Researcher: The target is a helix-turn-helix transcriptional regulator from Spirochaetales: MINLDKYILTPDEMLHRIADNEKARRKNMHLTQEELARRSGVSLGSLRRFEQTGDISLESLMKIAIVLNETDNLIKLFAESDPEYKSMEELLNAKRRKS

The starting binder is an antibody Fv: VH: QVQLQESGPGLVKPSQTLSLTCSFSGFSLSSSEYTFGWIRQPSGKGLEWLAHIYQSGTTTYNPSLKSRLTISKDTSKNQVSLKITSVTAADTAVYFCARGDYLLSIFADWGQGTLVTVSS VL: DIQMTQSTSSLSASVGDRVTITCRASQDVLLFVSWYQQKPGKAVKLLIYYSLKLQSGVPSRFSGSGSGTDYTLTISSLQQEDFATYFCLQYFSKPRTFGQGTKLEIK

The predicted pose of the binder on its target:
Amino acid sequence: MINLDKYILTPDEMLHRIADNEKARRKNMHLTQEELARRSGVSLGSLRRFEQTGDISLESLMKIAIVLNETDNLIKLFAESDPEYKSMEELLNAKRRKS
Amino acid sequence: QVQLQESGPGLVKPSQTLSLTCSFSGFSLSSSEYTFGWIRQPSGKGLEWLAHIYQSGTTTYNPSLKSRLTISKDTSKNQVSLKITSVTAADTAVYFCARGDYLLSIFADWGQGTLVTVSS
Amino acid sequence: DIQMTQSTSSLSASVGDRVTITCRASQDVLLFVSWYQQKPGKAVKLLIYYSLKLQSGVPSRFSGSGSGTDYTLTISSLQQEDFATYFCLQYFSKPRTFGQGTKLEIK
């Protein structure tokens, strides 16, 4: 199989990969498209289009991500690197000194 | 040896649906390792990208033609197909199918093309 | 749509020459440019992808470069089999669009 690590993906390729990953997660959680649409509040038509073509609004993707337990990665998108704390204890100590 | 071969009707009347197939040897669609696209070239003109079907079966289309295009694959026949509805003389061209790896838009294997003429 | 312009439609050269073919995008395409070679009656051949990466099996005399809106394909020492038509393709944004082609002819 091709090694994707040596390739930089286009926007459309990333959309299709994300759609494939979403579809796989939905199936692993034993959810139908109808059930995911109902729980997320995304229309069934929009969910079907996303799984077929990768086209979706960011807001709709966020709603789907909430149901599929994928919000942690999304909220870290574009985040700056945190200071070099090696443990939660170091982080908590740093916050106390600043307060 | 991987080979792709386009097959089409040769001549199609205006307003009809143009159906093209891409048949291939040396690999199988059942592996879901490959992506396919259709490109056309009117006589003496440049290449125009039409459609892409990804390894998973998801699709994308040239937006200027989207309402008229359908790309599909049939793993049992080892074929990829393109349909273009409501053809006009502007659809006269050599049609190429091409193969890439996985989801990539990098198409290394092309067929030799098939001429389709739209004429009354 | 992003337009790809190959300002030279035909280029004459001799075996052994260094040849440069250019392609200009109407906006930044972030290195998502590939180059293809077309000969009559033969399958189109991919040469370069991501602006500078050489496709497997393509001779090392072919190279690509560029950034932003300006991209080039270079053949360092032209061989007899290199007389063909060359197309750039931007694949950053839909629709993916080709340049008009540059025909490389024997001088």
């Amino acid at each position: 199989m091709i090694n994707l690590d040596k390739y930089i993906l286009t926007p459309d390729e990333m959309l299709h990969r994300i759609a494939d990953n979403e579809k796989a997660r939905r199936k692993n959680m034993h959810l139908t498209q109808e059930e995911l649409a109902r729980r997320s509040g995304v229309s069934l038509g929009s969910l079907r289009r996303f799984e077929q073509t990768g086209d979706i609004s960011l807001e709709s993707l966020m709603k789907i991500a909430i149901v599929l337990n994928e919000t942690d990665n999304l909220i870290k998108l574009f985040a700056e690197s945190d200071p070099e704390y090696k443990s939660m204890e170091e982080l908590l100590n740093a916050k106390r000194r600043k307060s | 040896q991987v080979q792709l071969q386009e097959s089409g009707p040769g001549l199609v009347k205006p307003s009809q649906t143009l159906s093209l197939t891409c048949s291939f040897s040396g690999f199988s669609l059942s592996s879901s390792e490959y992506t396919f696209g259709w490109i056309r070239q009117p006589s003496g003109k440049g290449l125009e990208w039409l459609a892409h079907i990804y390894q998973s079966g998801t699709t994308t289309y040239n937006p200027s033609l989207k309402s008229r295009l359908t790309i599909s694959k049939d793993t049992s026949k080892n074929q990829v197909s393109l349909k273009i509805t409501s053809v006009t003389a502007a659809d006269t061209a050599v049609y190429f199918c091409a193969r890439g790896d996985y989801l990539l838009s990098i198409f290394a294997d092309w067929g030799q093309g098939t001429l389709v003429t739209v004429s009354s | 749509d992003i337009q790809m312009t190959q300002s030279t439609s035909s280029l004459s050269a001799s075996v052994g020459d260094r040849v440069t073919i250019t392609c200009r995008a109407s906006q930044d395409v972030l290195l998502f440019v590939s180059w293809y070679q077309q000969k009559p009656g033969k399958a189109v051949k991919l040469l370069i992808y991501y602006s500078l990466k050489l496709q497997s099996g393509v001779p090392s005399r072919f190279s690509g470069s560029g950034s932003g809106t300006d991209y080039t394909l270079t053949i360092s020492s032209l061989q007899q089999e290199d007389f063909a038509t060359y197309f750039c393709l931007q694949y950053f944004s839909k629709p993916r669009t080709f340049g008009q082609g540059t025909k490389l002819e024997i001088k």

How does it sit?

Modeller: Every structure and outcome here is a model's prediction, untested by experiment. Numbering runs sequentially along each chain; H: and L: mark the heavy and light chains, and unprefixed residues are the target's.

CDR-H2 forms hydrogen bonds with helical residues Asp12, His16, Asp20 and Gln52. CDR-H3 covers the N-terminal Met1, Ile2, Leu4 and Tyr7 and reaches Glu13. Light-chain aromatics line the stretch from Tyr7 to Pro11, and L:Lys94 forms a salt bridge with Asp12. Each mutant is built on and compared with the current lead, initially this design.

Researcher: What does H:Tyr54Phe + H:Thr59Glu do?

Modeller: Predicted binding is greatly reduced. In CDR-H2, H:Tyr54 hydrogen-bonds to Asp12 and rests against His16, while H:Thr59 pairs backbones with Gln52. Phenylalanine lacks the hydroxyl, and glutamate adds charge to an acidic neighbourhood. Either could matter, but the mutant has no reliable placement from which to read contacts.

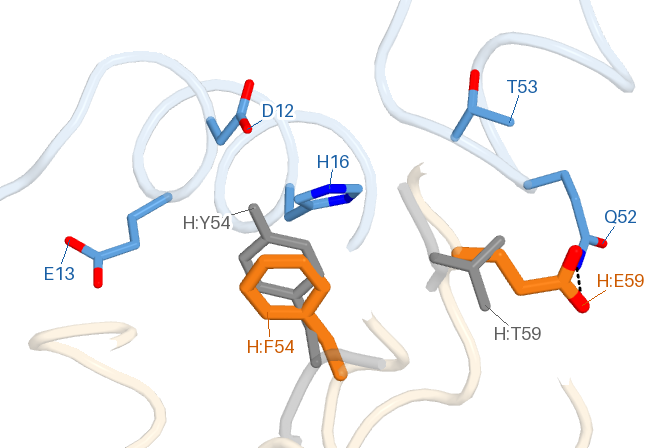
H:Thr59Glu and H:Tyr54Phe near Asp12, His16 and Gln52, with old side chains gray, new ones orange and target residues blue. Dashes in these pictures mark polar contacts in a single prediction; the text counts only contacts that most of the models share.

Researcher: And H:Thr60Arg + H:Leu104Gln + L:Leu31Lys?

Modeller: This is expected to reduce affinity. H:Leu104 in CDR-H3 lies against Leu4 and Tyr7, a greasy patch that may suit glutamine less. H:Thr60 only grazes Asp12 and His16, and L:Leu31 has no lasting contact. The new pose is uncertain, so the cause stays open.

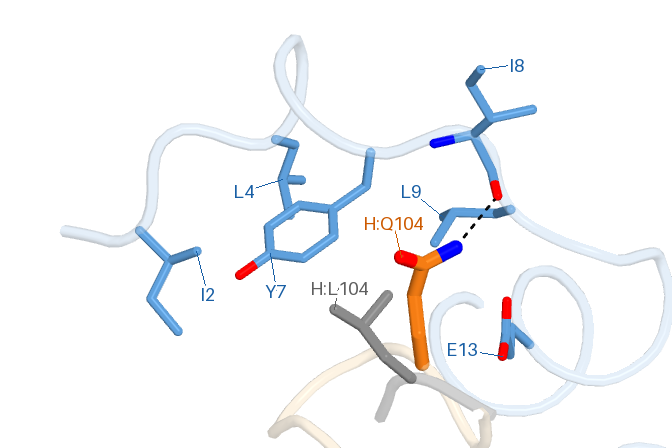
H:Leu104Gln with Leu4, Tyr7 and Ile8.

Researcher: How about H:Tyr54Gln + H:Ile106Gly?

Modeller: The pair is predicted to be very harmful, leaving no dependable pose. Glutamine can hydrogen-bond but offers His16 no ring, and glycine removes the CDR-H3 side chain touching Tyr7.

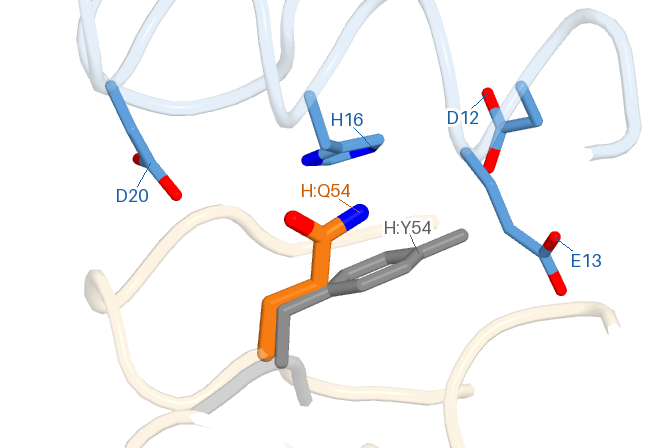
H:Tyr54Gln laid onto the earlier pose, near Asp12 and His16.

Researcher: What of H:Gly57Glu + L:Phe32Met + L:Tyr91Val + L:Phe92Leu?

Modeller: That mutant is far less likely to bind, by the model, which cannot place it convincingly. It strips the rings that cover Ile8 through Pro11, perhaps losing a broad, flat surface. It also adds an acid where the H:Gly57 backbone bonds to Gln52.

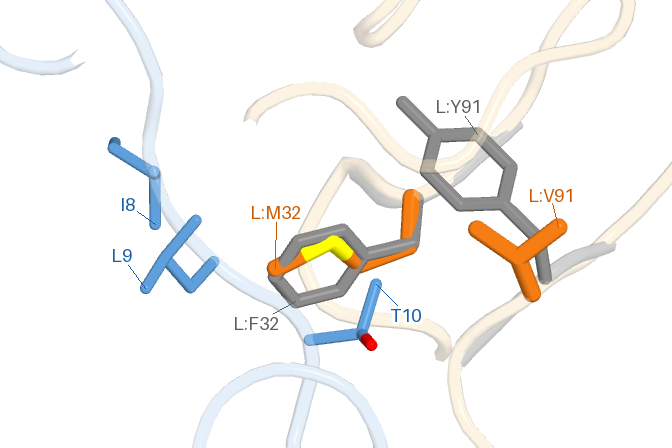
L:Phe32Met and L:Tyr91Val laid onto the earlier pose, beside Ile8, Leu9 and Thr10.

Researcher: And L:Tyr91Lys + L:Arg96Gln, both in CDR-L3?

Modeller: They are predicted to impair binding severely. L:Tyr91 sits against Thr10, and L:Arg96 brushes Asp12. Flexible lysine may be a poor substitute for the ring, and glutamine removes a positive charge near an acid, though no clear pose confirms either idea.

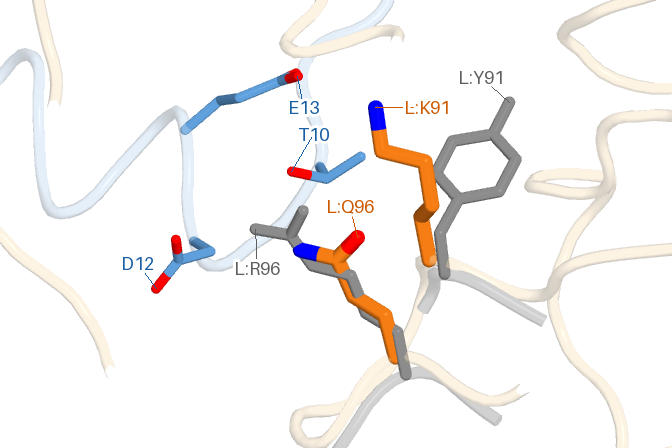
L:Tyr91Lys and L:Arg96Gln near Thr10, Asp12 and Glu13.

Researcher: What happens with H:Glu33Phe + H:Thr58Asn + H:Ser105Tyr?

Modeller: Predicted binding is sharply reduced, and the placement is unresolved. H:Ser105 holds Glu13 through both backbone and side chain, where tyrosine may be too bulky. Asparagine could also disturb the fit of H:Thr58 against His16 and Gln52. H:Glu33 has no steady contact to lose.

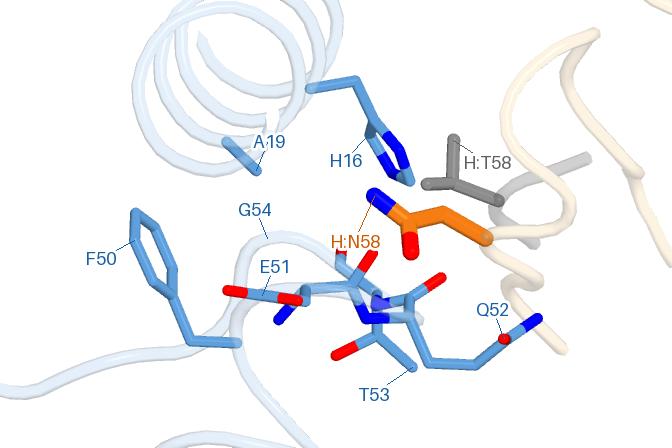
H:Thr58Asn laid onto the earlier pose, near His16 and Gln52.

Researcher: And H:Ser105Phe + H:Ile106Phe + L:Phe32Leu?

Modeller: These are expected to reduce affinity greatly. Phenylalanine cannot replace the serine's side-chain bond to Glu13, a ring at H:106 may crowd Tyr7, and leucine offers less surface to Ile8, Leu9 and Thr10. Without a trustworthy pose, these remain inferences.

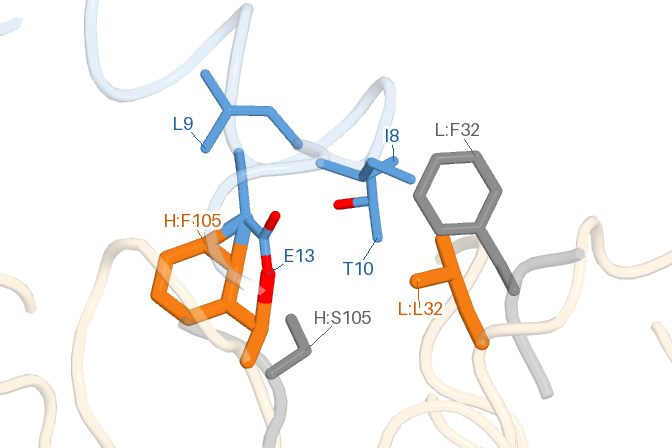
L:Phe32Leu and H:Ser105Phe with Ile8, Leu9, Thr10 and Glu13.

Researcher: How does H:Gly57Glu + H:Thr59Leu + L:Tyr49Trp + L:Phe92Trp fare?

Modeller: It is much less likely to bind, by the model, and finds no settled position. Both heavy-chain mutations alter residues whose backbones meet Gln52. The tryptophans enlarge the rings against Tyr7 and Pro11, possibly beyond the space available.

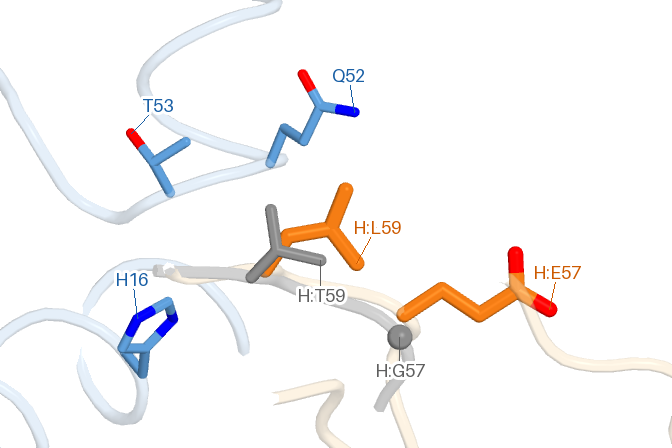
H:Thr59Leu and H:Gly57Glu near His16, Gln52 and Thr53.

Researcher: What about H:Ser105Gln + L:Tyr49Leu?

Modeller: They are predicted to be highly harmful, with the pose left in doubt. Like the aromatics tried at H:105, glutamine is larger than serine, so space near Glu13 may be tight. But framework residue L:Tyr49 also loses the ring that meets Tyr7.

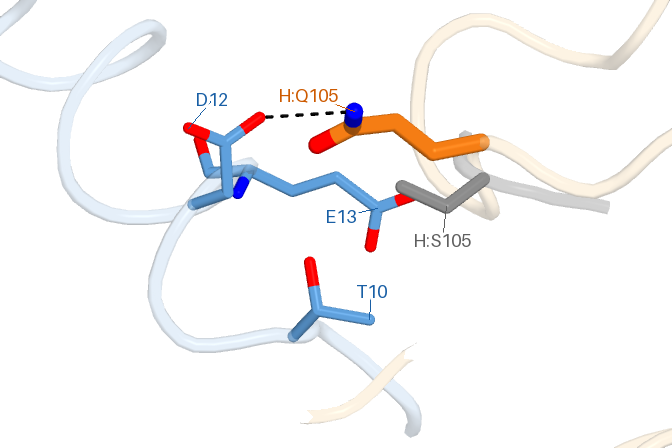
H:Ser105Gln near Thr10, Asp12 and Glu13.

Researcher: And H:Thr58Gln + H:Thr60Arg + H:Leu103Gly + H:Leu104Arg?

Modeller: This set is expected to enhance affinity and becomes the current lead. The pose shifts. H:Arg60 forms a salt bridge with Asp12 and hydrogen-bonds to the backbones of Gln52 and Thr53, a reach threonine lacks. H:Gln58 stays against His16 and Gln52, now bonding to the His16 backbone.

H:Gly103 gives up leucine's packing with Leu4, Glu13 and Arg17, but its backbone bonds to Glu13 and pairs with Ile8 in the target's strand, perhaps because it can approach more closely. H:Arg104 merely skims Asp5. Elsewhere, H:Ser56 bonds to His16, while the Asp20 bonds and the H:Asp101 contact with Ile2 disappear. No single mutation earns the credit; H:Thr60Arg also appears in an earlier, unfavourable combination.

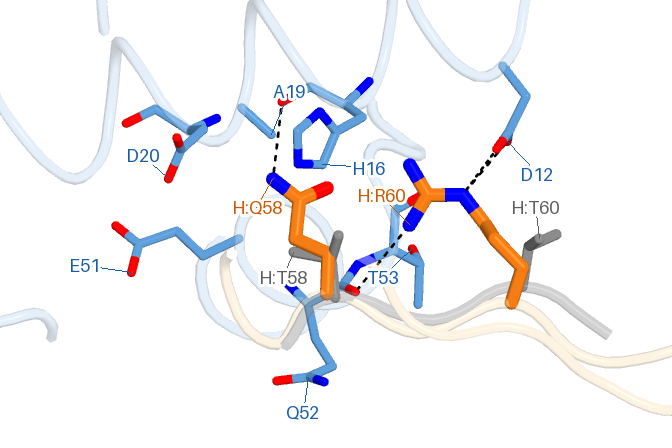
H:Thr58Gln and H:Thr60Arg with Asp12, His16, Gln52 and Thr53.

Researcher: What does H:Thr35Tyr + H:Ile106Gln do?

Modeller: Predicted binding is improved, and both are carried forward. Neither old residue has a steady contact in the shifted pose. H:Gln106 now hydrogen-bonds to Glu13, and H:Tyr35 just reaches it from CDR-H1. An amide donor plausibly suits that carboxylate better than a hydrocarbon does.

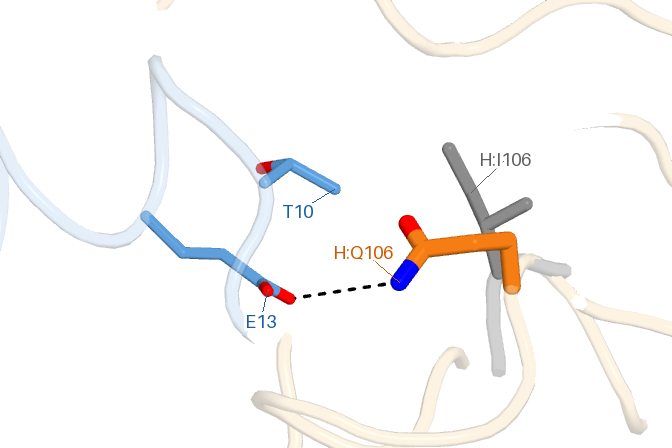
H:Ile106Gln beside Thr10 and Glu13.

Researcher: And H:Ser31Thr + H:Gly100Ser + L:Phe92Tyr?

Modeller: The trio is predicted to be helpful and gives the new current lead. L:Tyr92 covers Pro11 as phenylalanine does, and neither heavy-chain position has a stable target contact before or after. H:Tyr35 now nestles against Glu13 and hydrogen-bonds to it, so the benefit may be indirect; the mutated residues' own contacts don't explain it.

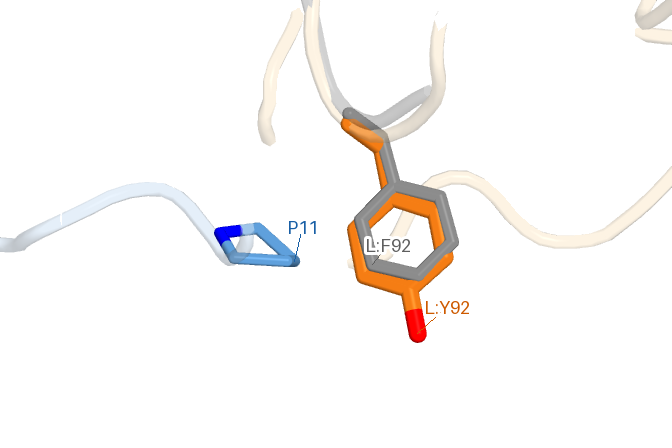
L:Phe92Tyr beside Pro11.

Researcher: How about H:Tyr102His + L:Tyr92Lys?

Modeller: That is predicted to impair binding. In the current lead, H:Tyr102 spans Leu9, Glu13, His16 and Arg17, bonding to His16 and the Glu13 backbone. Histidine still touches Glu13 and bonds to His16 and Arg17, but loses Leu9 and the backbone bond. L:Lys92 hardly meets Pro11. Both seem to sacrifice close packing.

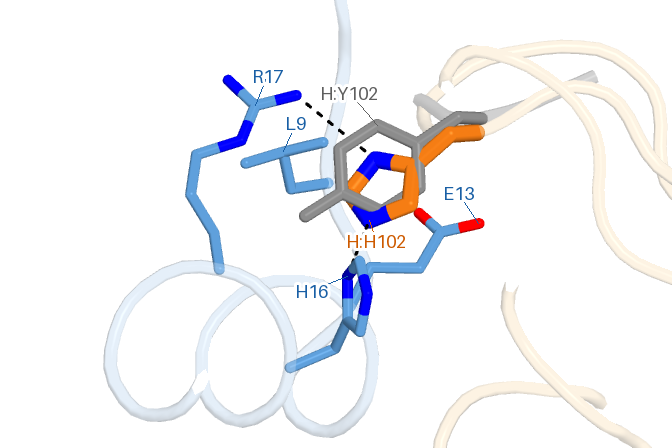
H:Tyr102His with Leu9, Glu13, His16 and Arg17.

Researcher: And H:Tyr54Phe + H:Gly57Val + L:Tyr91Val?

Modeller: Predicted binding is heavily reduced, and no credible pose emerges. The hydroxyl available to Asp12 goes, as does the ring against Thr10. Valine, like glutamate, may also restrict the backbone shape that lets H:Gly57 bond to Gln52.

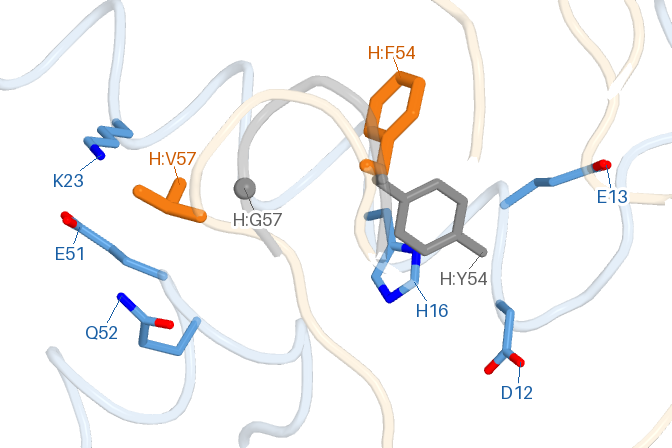
H:Tyr54Phe and H:Gly57Val near Asp12, His16 and Gln52.

Researcher: What of H:Thr59Ile + H:Arg60Leu + H:Tyr102His + L:Tyr92Ile?

Modeller: The mutant is far less likely to bind, by the model. H:Leu60 still touches Asp12 but loses the salt bridge and the hold on Thr53. H:Ile59 keeps only the backbone pairing with Gln52, H:His102 covers less than tyrosine, and L:Ile92 stays against Pro11. H:His52 and H:Tyr54 also lose their Asp12 bonds. A new salt bridge from L:Arg96 to Asp12 apparently cannot compensate.

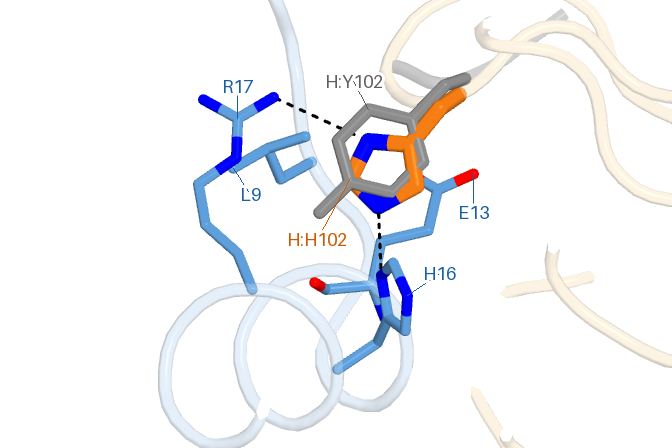
H:Tyr102His near Leu9, Glu13, His16 and Arg17.

Researcher: And H:Tyr35Ile + H:Gln58Thr + H:Gln106Leu?

Modeller: These are expected to reduce affinity markedly. H:Ile35 touches Glu13 without bonding, and H:Leu106 loses steady contact, probably leaving that acid short of donors. H:Thr58 keeps its packing but drops the His16 backbone bond. H:Gly103 also unpairs from Ile8, and new links to Asp20 and Asp55 do not appear to make up the loss.

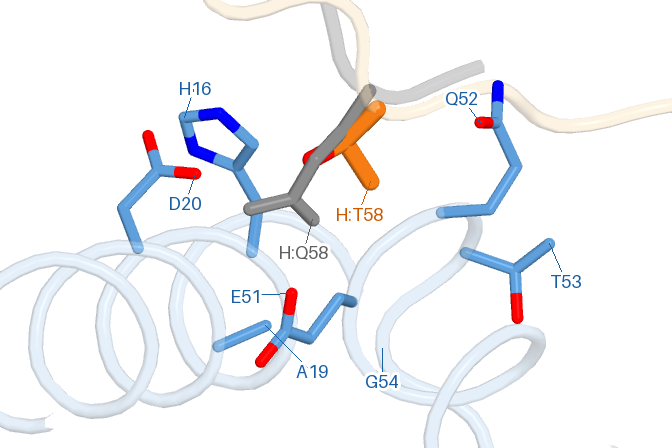
H:Gln58Thr with His16, Gln52 and Thr53.

Researcher: What happens with H:Tyr34Asn + H:Tyr35Ile + H:Gln58Thr + H:Asp101Lys?

Modeller: The combination is predicted to be very harmful. H:Ile35 scarcely reaches Glu13, and H:Thr58 bonds to the His16 side chain instead of its backbone. H:34 has no steady contact either way, and H:Lys101 loses aspartate's faint touch on Glu13. H:Ser56 regains Asp20, but the Ile8 pairing and bonds to Gln52 are lost. Keeping H:Gln106 is evidently not enough.

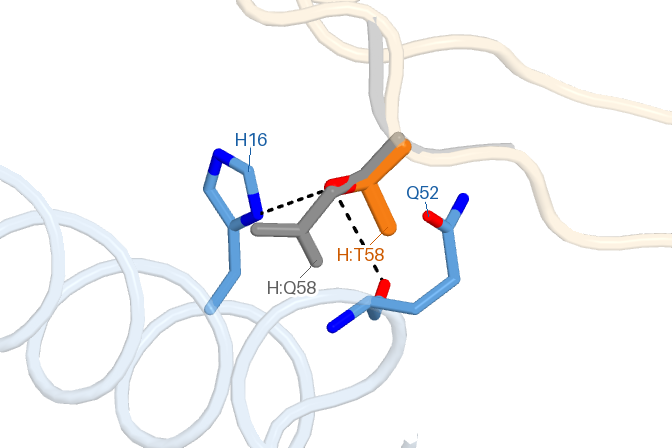
H:Gln58Thr near His16 and Gln52, with the old binder laid onto the new pose.

Researcher: And H:Tyr54Ser + H:Ser56Arg + L:Tyr91Trp?

Modeller: This is predicted to impair binding greatly, and the model cannot fix its position. Serine keeps a hydroxyl at H:54 but probably lacks the reach to Asp12. Arginine may crowd His16, which H:Ser56 bonds to, and tryptophan may be too broad beside Thr10.

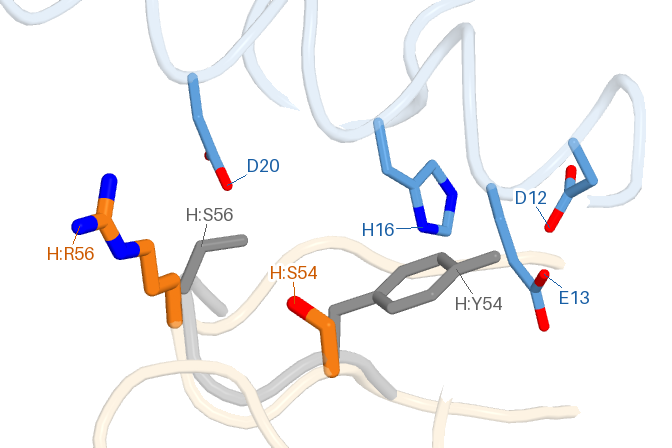
H:Tyr54Ser and H:Ser56Arg near Asp12, Glu13, His16 and Asp20.

Researcher: Which design is best overall?

Modeller: The one carrying H:Ser31Thr + H:Thr35Tyr + H:Thr58Gln + H:Thr60Arg + H:Gly100Ser + H:Leu103Gly + H:Leu104Arg + H:Ile106Gln + L:Phe92Tyr. Its predicted binding is greatly improved over the start, and its interface is modelled with confidence.

Its sequence is: VH: QVQLQESGPGLVKPSQTLSLTCSFSGFSLSTSEYYFGWIRQPSGKGLEWLAHIYQSGQTRYNPSLKSRLTISKDTSKNQVSLKITSVTAADTAVYFCARSDYGRSQFADWGQGTLVTVSS VL: DIQMTQSTSSLSASVGDRVTITCRASQDVLLFVSWYQQKPGKAVKLLIYYSLKLQSGVPSRFSGSGSGTDYTLTISSLQQEDFATYFCLQYYSKPRTFGQGTKLEIK

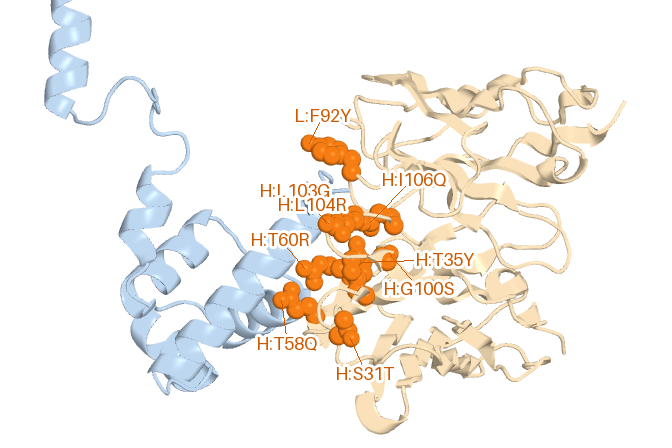
The whole final complex, with the target pale blue, the binder pale orange and side chains that differ from the start as orange spheres.

Researcher: So what does this target want from a binder?

Modeller: The predictions favor cationic and hydrogen-bonding partners for its neighbouring acids: H:Arg60, L:Lys94, H:His52 and H:Tyr54 for Asp12, and H:Tyr35 and H:Gln106 for Glu13. They favor H:Tyr102 and H:Gln58 around His16, and backbone bonds from H:Gly103 to Ile8 and from H:Gly57 and H:Thr59 to Gln52. The stretch from Ile8 to Pro11 suits aromatics at L:32, L:50, L:91 and L:92. Bonds to Asp20 seem dispensable.

Because the mutations come in groups, these preferences are inferred. The predictions argue against replacing H:Tyr54, H:Tyr102 or L:Tyr91, enlarging H:Gly57 or H:Ser105, and putting purely hydrophobic side chains in place of those that bond to Asp12 and Glu13.